Biochemist: The target is a Uma2 family endonuclease from Emticicia, possibly just one domain of it: MVLETTKKTAKNKIPEEFIYEVMDGEPVYYKGYKEAVKKQLNAEEIMGSSSLQSELVNFILEIIHIFYDKKKYRIHTNESGLKLGYKDTLAGDILVYDKQVLTPDKITTKYSDVPPKYIIEVDTNADLSETSFMEYLTRKTGKLFEFGVEKVFWVVTATQQVIVTSPNEDWLIKDWNKDVELFDGININIGKYLEEEGIKL

The starting nanobody, numbered sequentially along its chain, is: QVQLQESGGGLVQAGGSLRLSCAASGSISSNAITTWYRQAPGKQREWVATMSSSGFKLYASSVEGRFTLSRDNAKNTVYLQMNSLKPEDTAVYYCNLLNRGKNYWGQGTQVTVSS

Modelled complex:
Amino acid sequence: MVLETTKKTAKNKIPEEFIYEVMDGEPVYYKGYKEAVKKQLNAEEIMGSSSLQSELVNFILEIIHIFYDKKKYRIHTNESGLKLGYKDTLAGDILVYDKQVLTPDKITTKYSDVPPKYIIEVDTNADLSETSFMEYLTRKTGKLFEFGVEKVFWVVTATQQVIVTSPNEDWLIKDWNKDVELFDGININIGKYLEEEGIKL
Amino acid sequence: QVQLQESGGGLVQAGGSLRLSCAASGSISSNAITTWYRQAPGKQREWVATMSSSGFKLYASSVEGRFTLSRDNAKNTVYLQMNSLKPEDTAVYYCNLLNRGKNYWGQGTQVTVSS
């Protein structure tokens, strides 16, 4: 008891609306929350994806929807929430479920408590002021694998890379100008897409 | 049970053409999805092309513009027309059929492109 660290309490309470995720019982806040609290802004004023994040999520979703086996998979998006356990609530950009795991009776008004088969993340909305991206990515990916996720894809716009992660294999870092297979012959090539659309970074 | 038979491989000189066939027998859903992969000696299997159940086509960047997917629904056969072949296209080509939630694989067909 005496050696337990006191849970950090900010001088001003951080409104719960700024909570993006919960890991190990601790809140992970939205990027930009510190400045927003100082300026007395609402979370709605700093929430949302960049236009590039939104473009890439939509591109990836379109490719998946055209090619995926609709009888085998269920696709969730829109910062879909996952309840991994008592202390862990995470969000994902594109979640690919096996329909035999995410059955109709498990689709409720609450976060999903069953693992997606695959997850595709485009950047993160998490505040990283006190951690590195690689520490955050490694921690979140590890929790997702413990939950039962089979692959997590990280699209990193700053480095123009896709990180392909699997629990029993070396992680792969690919230039996003390469073809990257998500699943079942469904491949994306982000660099090709951006070039075809005339989107220059 | 579904069985796949690839055919059409062979030896061809650079710049030549081949047409691969992936013929499926058994109970084939109208929602089936066909994917071609290839594997060169000492390399990992590489995705080549995918045809959706509705006939949309997706090609690897290394083959786009040179390879064309088509199908004959009456014969349950998907074709890969390979034009302007290059030595780097040399590989064993595999057909995968995703049918009723299950993946089926052929035995592969060898394509060798000489320079």

Structural biologist: Every structure and binding effect we discuss is a computed prediction rather than a measurement.

Biochemist: Is S52R an upgrade over the starting design for binding?

Structural biologist: No, it's a predicted downgrade. Ser52, in the binder's CDR2, rests against Phe67 on a target helix. With arginine there, the complex has no reliable placement. A long, charged side chain may be hard to fit where a small one meets that ring. The starting design remains the incumbent, our best so far.

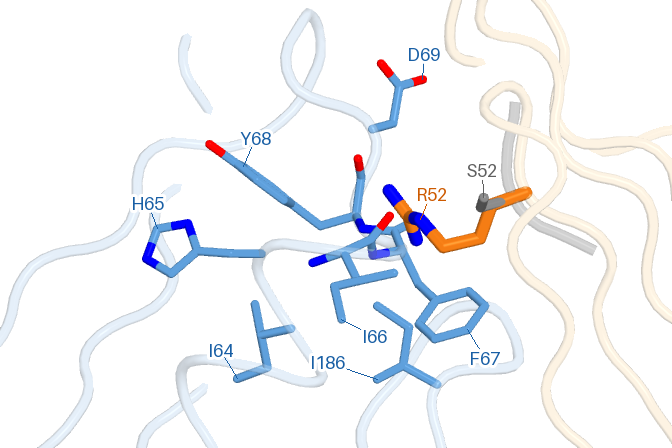
S52R laid onto the earlier pose near target Ile66, Phe67 and Asp69, with the old side chain gray, the new one orange and target residues blue. Each close-up shows one of several predicted models, with close polar atoms joined by dashes; some don't hold up in repeat predictions, and the text doesn't count them.

Biochemist: Is the R100G variant a poorer binder than the incumbent?

Structural biologist: No, it's predicted to be a better one, and becomes the incumbent. Neither arginine nor glycine at this CDR3 position keeps a steady hold on the target, so contacts don't explain the gain. Glycine might let the loop bend more comfortably.

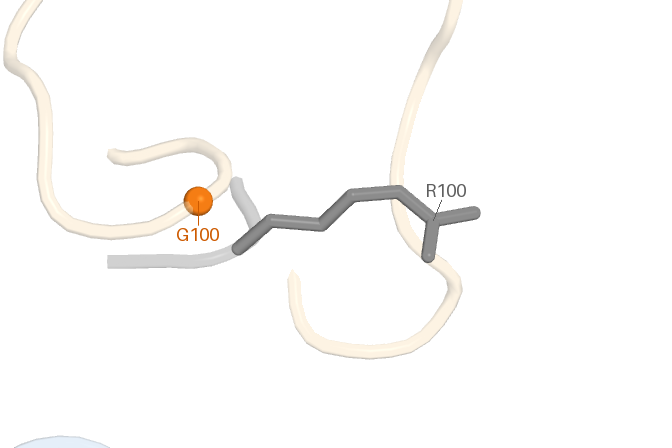
R100G, with no target residue close enough to be drawn.

Biochemist: Assess whether F56W/L58F damages binding.

Structural biologist: It does; predicted binding suffers badly. In CDR2, Phe56 lies against the target's Ile66 and Phe67, and Leu58 against its Phe67 and Asn187. Enlarging both leaves the docking uncertain. Crowding is plausible, but I can't separate the two mutations, and neither is kept.

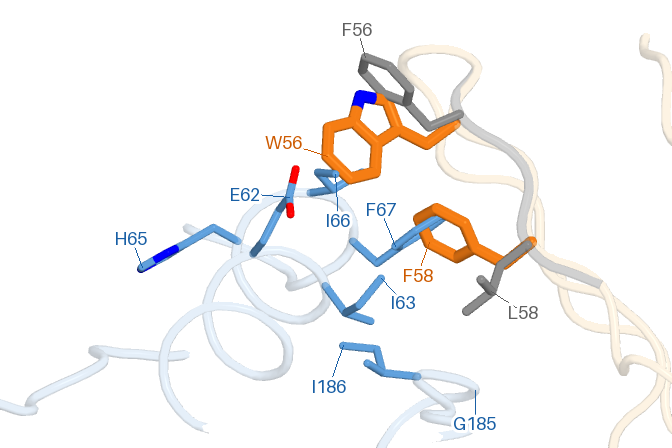
F56W/L58F laid onto the earlier pose, near target Ile63, Ile66, Phe67 and Ile186.

Biochemist: So if I introduce L98A, does binding go down?

Structural biologist: Yes, it drops sharply in the prediction. Leu98 in CDR3 leans on Asp184 in a target loop, and the alanine variant finds no convincing way to sit. I infer that leucine's bulk fills space or supports CDR3 in a way a methyl group cannot. Leucine stays.

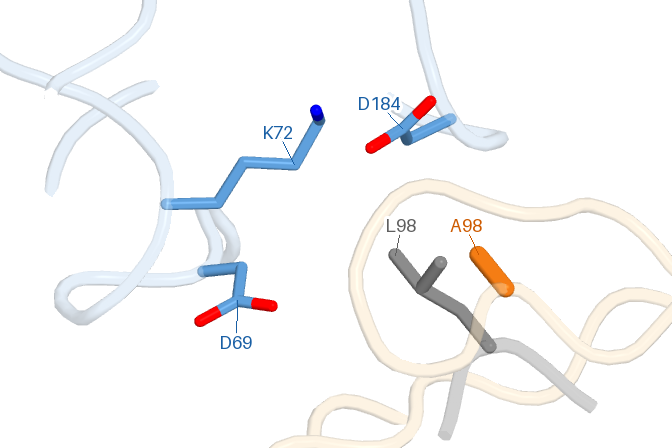
L98A beside target Asp69, Lys72 and Asp184.

Biochemist: Is F56L an upgrade over the incumbent?

Structural biologist: No, it's a large predicted downgrade, so we leave it. Leucine keeps a hydrophobic side chain where the binder's ring meets target Ile66 and Phe67, yet the binding arrangement becomes doubtful. Being hydrophobic is apparently not enough here.

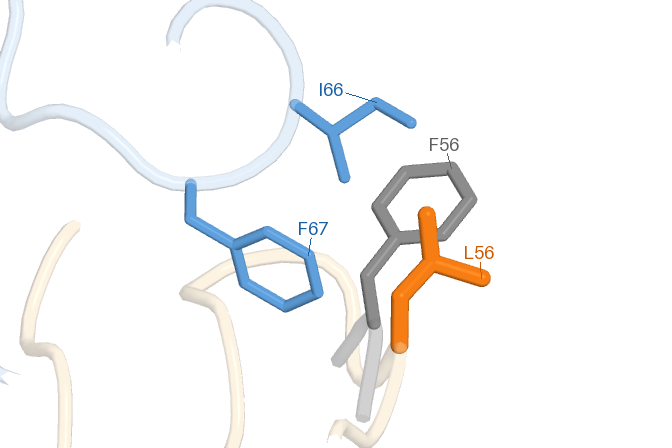
F56L beside target Ile66 and Phe67.

Biochemist: Is the T35S variant a poorer binder?

Structural biologist: No, it's modelled as roughly equivalent. Thr35 in CDR1 only grazes the target's Asp184 and Gly185, and serine does the same. The hydroxyl remains, and the lost methyl seems to contribute little. With nothing gained, the incumbent keeps threonine.

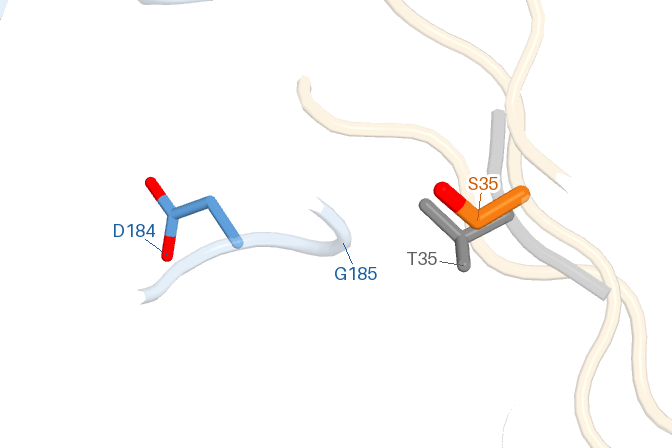
T35S beside target Asp184 and Gly185.

Biochemist: Assess whether S52M damages binding.

Structural biologist: It does; computed binding suffers heavily. Methionine might seem a natural partner for target Phe67, but the serine's contact gives way to an unsettled complex. Since arginine also loses, limited room is a likelier explanation than charge alone. The binder keeps Ser52.

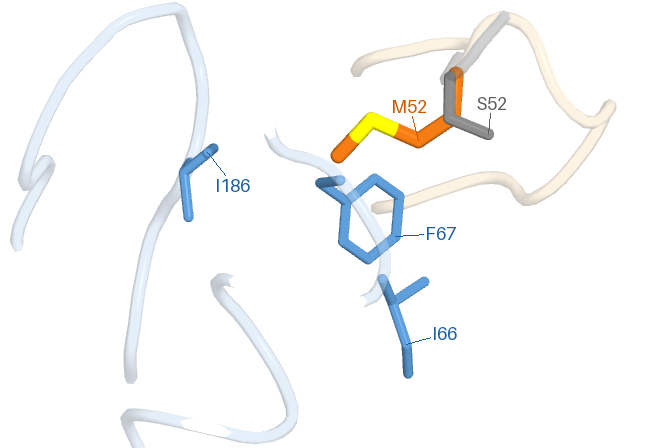
S52M laid onto the earlier pose, near target Ile66, Phe67 and Ile186.

Biochemist: If I introduce F56S, does binding go down?

Structural biologist: Yes, it's expected to fall a long way. Serine removes the ring that covers target Ile66 and Phe67, and no dependable binding mode emerges. That leaves me no new contacts to interpret, and this step is discarded.

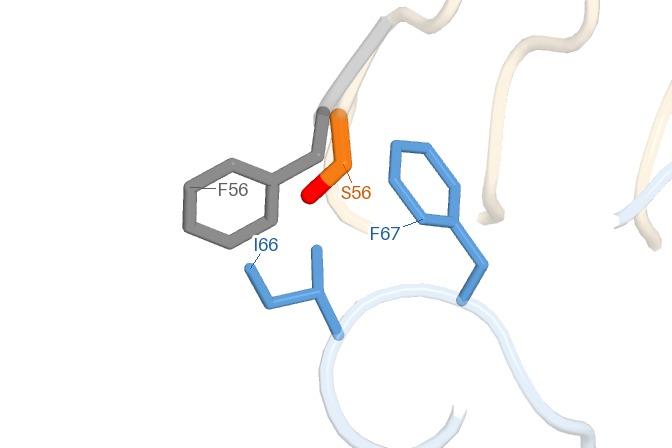
F56S laid onto the earlier pose, beside target Ile66 and Phe67.

Biochemist: Would F56P be an upgrade?

Structural biologist: No, the prediction is a steep downgrade. The binder again gives up its ring against target Ile66 and Phe67, and its position becomes unclear. Proline also removes a backbone hydrogen-bond donor and could distort CDR2. The incumbent stands.

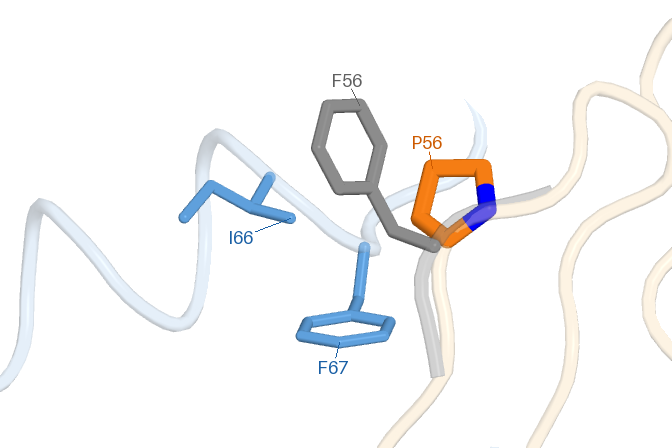
F56P laid onto the earlier pose, beside target Ile66 and Phe67.

Biochemist: Is the S52P/L58I variant a poorer binder than the incumbent?

Structural biologist: Yes, far poorer by prediction. Both original CDR2 residues touch target Phe67, with Leu58 also reaching target Asn187, and the variant can't be placed with any assurance. Proline constrains the backbone, while isoleucine branches closer to it than leucine does. Either could be responsible, and both are dropped.

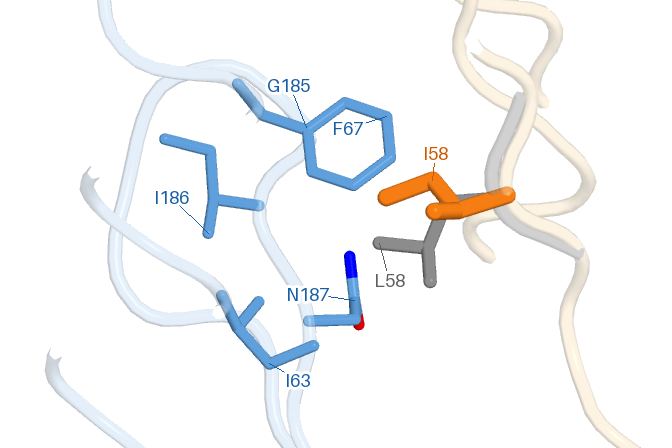
L58I from this variant, laid onto the earlier pose near target Phe67, Ile186 and Asn187.

Biochemist: Assess whether F56Y/G101N damages binding.

Structural biologist: It does; modelled binding suffers severely. Tyrosine adds a hydroxyl to the ring facing target Ile66 and Phe67. Asparagine adds a side chain to CDR3 where Gly101 just brushes target Lys72. Together they leave no trustworthy docking, and I can't apportion the loss. Neither goes forward.

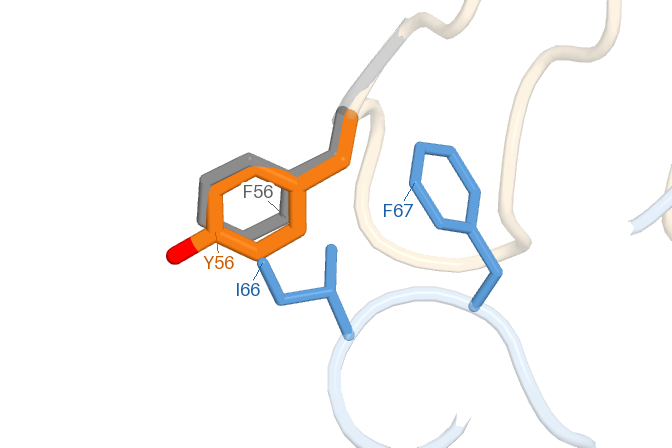
F56Y from this variant, beside target Ile66 and Phe67.

Biochemist: And if I introduce G101K alone, does binding go down?

Structural biologist: Yes, the predicted drop is large. The glycine's light touch on target Lys72 is replaced by an ill-defined complex. Two lysines could repel each other. Alternatively, CDR3 may need glycine's backbone freedom, which would also fit the variant containing asparagine. Glycine stays.

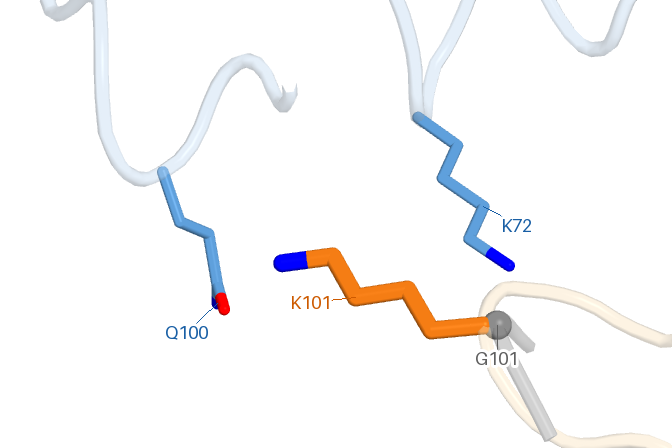
G101K near target Lys72 and Gln100.

Biochemist: Is F56D an upgrade over the incumbent?

Structural biologist: Yes, it's a predicted upgrade, and joins R100G in the new incumbent. Aspartate lies against target Ile66 and Phe67 just as phenylalanine does, with no new salt bridge or hydrogen bond. So the contacts don't account for a charged residue winning beside hydrophobic ones. An effect on CDR2's shape is conceivable. Given the losses with leucine, serine and proline, neither size nor hydrophobicity offers a simple rule.

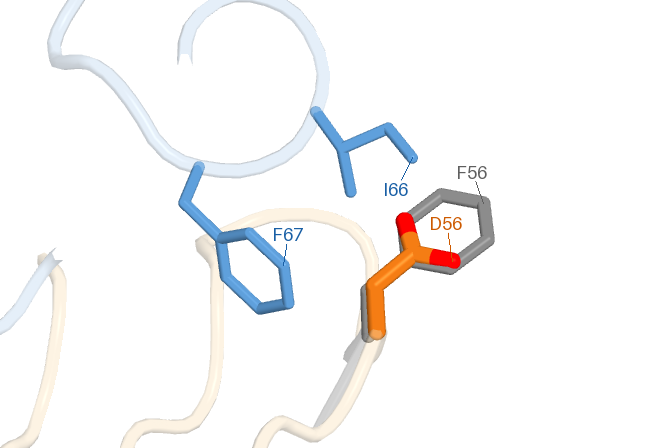
F56D beside target Ile66 and Phe67.

Biochemist: On this new background, is the L98A variant a poorer binder?

Structural biologist: Yes, it's again computed to be much poorer. The binder's Leu98 still meets target Asp184, and shortening it again leaves the docking unresolved. The same result on two backgrounds strengthens the inference that bulk matters here, so leucine remains.

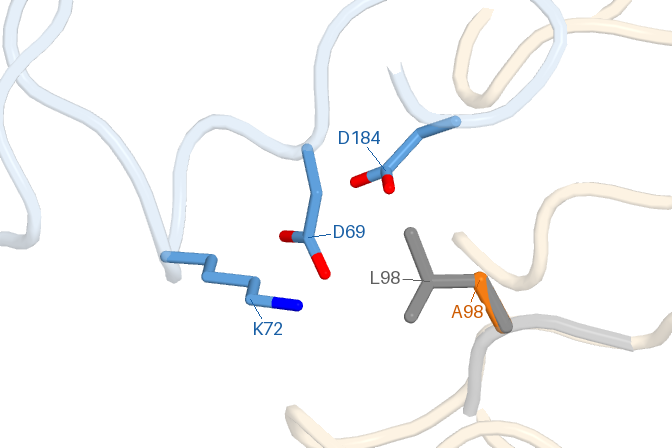
L98A laid onto the earlier pose, beside target Asp69, Lys72 and Asp184.

Biochemist: Assess whether A32G/L58M damages binding.

Structural biologist: It doesn't; predicted binding improves, and both mutations enter the incumbent. Position 32 in CDR1 has no lasting target contact as either alanine or glycine. Met58 keeps leucine's contacts with target Phe67 and Asn187 and adds Ile186, on a strand. Elsewhere, binder Thr50 now meets target Phe67, and the binder's Gly101 backbone hydrogen-bonds to target Asp69, while binder Asn31 loses touch with target Lys71.

Flexible, unbranched methionine may fit between helix and strand better than leucine, or than the phenylalanine and isoleucine in the earlier pairs. But position 58 never changes alone, so I can't give it the credit.

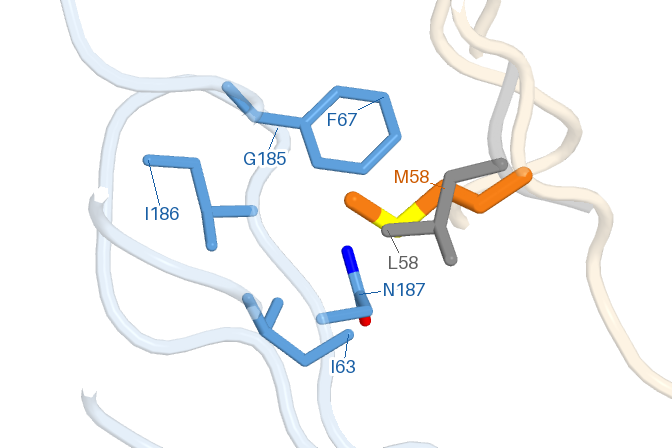
L58M from this variant, near target Phe67, Ile186 and Asn187.

Biochemist: So if I introduce I33P, does binding go down?

Structural biologist: No, it's predicted to go up, and the mutation is kept. Ile33 in CDR1 presses against target Tyr68 and Asp69, whereas proline only skims target Phe67 and Asp184. Meanwhile, binder Asn31 regains target Lys71, and the backbone hydrogen bond from binder Gly101 moves from target Asp69 to Lys72. With less direct contact at position 33, the benefit may come from proline shaping CDR1 and letting its neighbors settle.

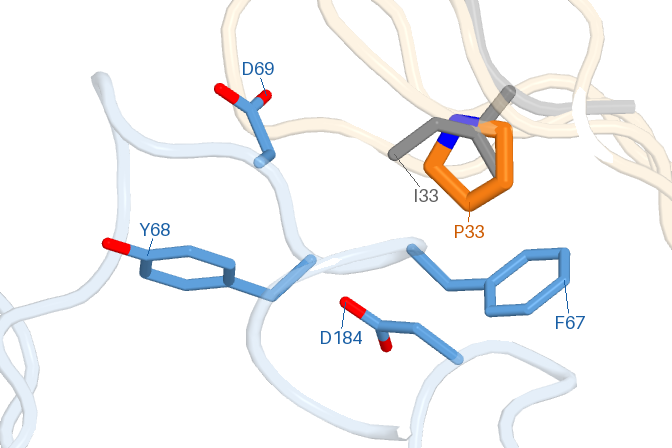
I33P near target Phe67, Tyr68, Asp69 and Asp184.

Biochemist: Which design comes out best overall?

Structural biologist: The one carrying A32G/I33P/F56D/L58M/R100G. It is predicted to bind far better than the start, with a confidently modelled interface. Its sequence is: QVQLQESGGGLVQAGGSLRLSCAASGSISSNGPTTWYRQAPGKQREWVATMSSSGDKMYASSVEGRFTLSRDNAKNTVYLQMNSLKPEDTAVYYCNLLNGGKNYWGQGTQVTVSS

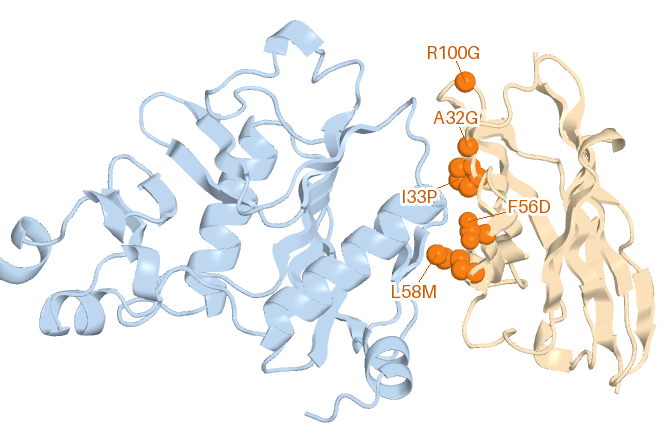
The final complex, with the target pale blue, the binder pale orange and side chains that differ from the start as orange spheres.

Biochemist: What does this target want from a binder?

Structural biologist: The predictions favor a close fit around its helical Phe67, which the binder's Thr50, Ser52, Asp56 and Met58 all touch. They prefer small serine at 52 and aspartate at 56, though the latter is unexplained. At 58 they favor flexible methionine, seen only together with Gly32.

The binder's framework supplies polar anchors. Tyr37 hydrogen-bonds to target Glu181, Ser61 to target Asp179, and Trp47, along with CDR2's Thr50, to the backbone of target Gly185. Binder Glu64 forms a salt bridge with target Lys192. None of these is varied, so their importance is inferred from contacts alone.

In CDR3, the predictions favor a bulky leucine at 98, which ends up against target Asp69, Lys72 and Asp184, and glycine at 100 and 101. In CDR1 they favor proline at 33 and tolerate threonine or serine at 35. They disfavor long side chains at 52, alanine at 98, lysine at 101, and leucine, serine or proline at 56, and the pairs containing tryptophan or tyrosine at 56 also fare badly.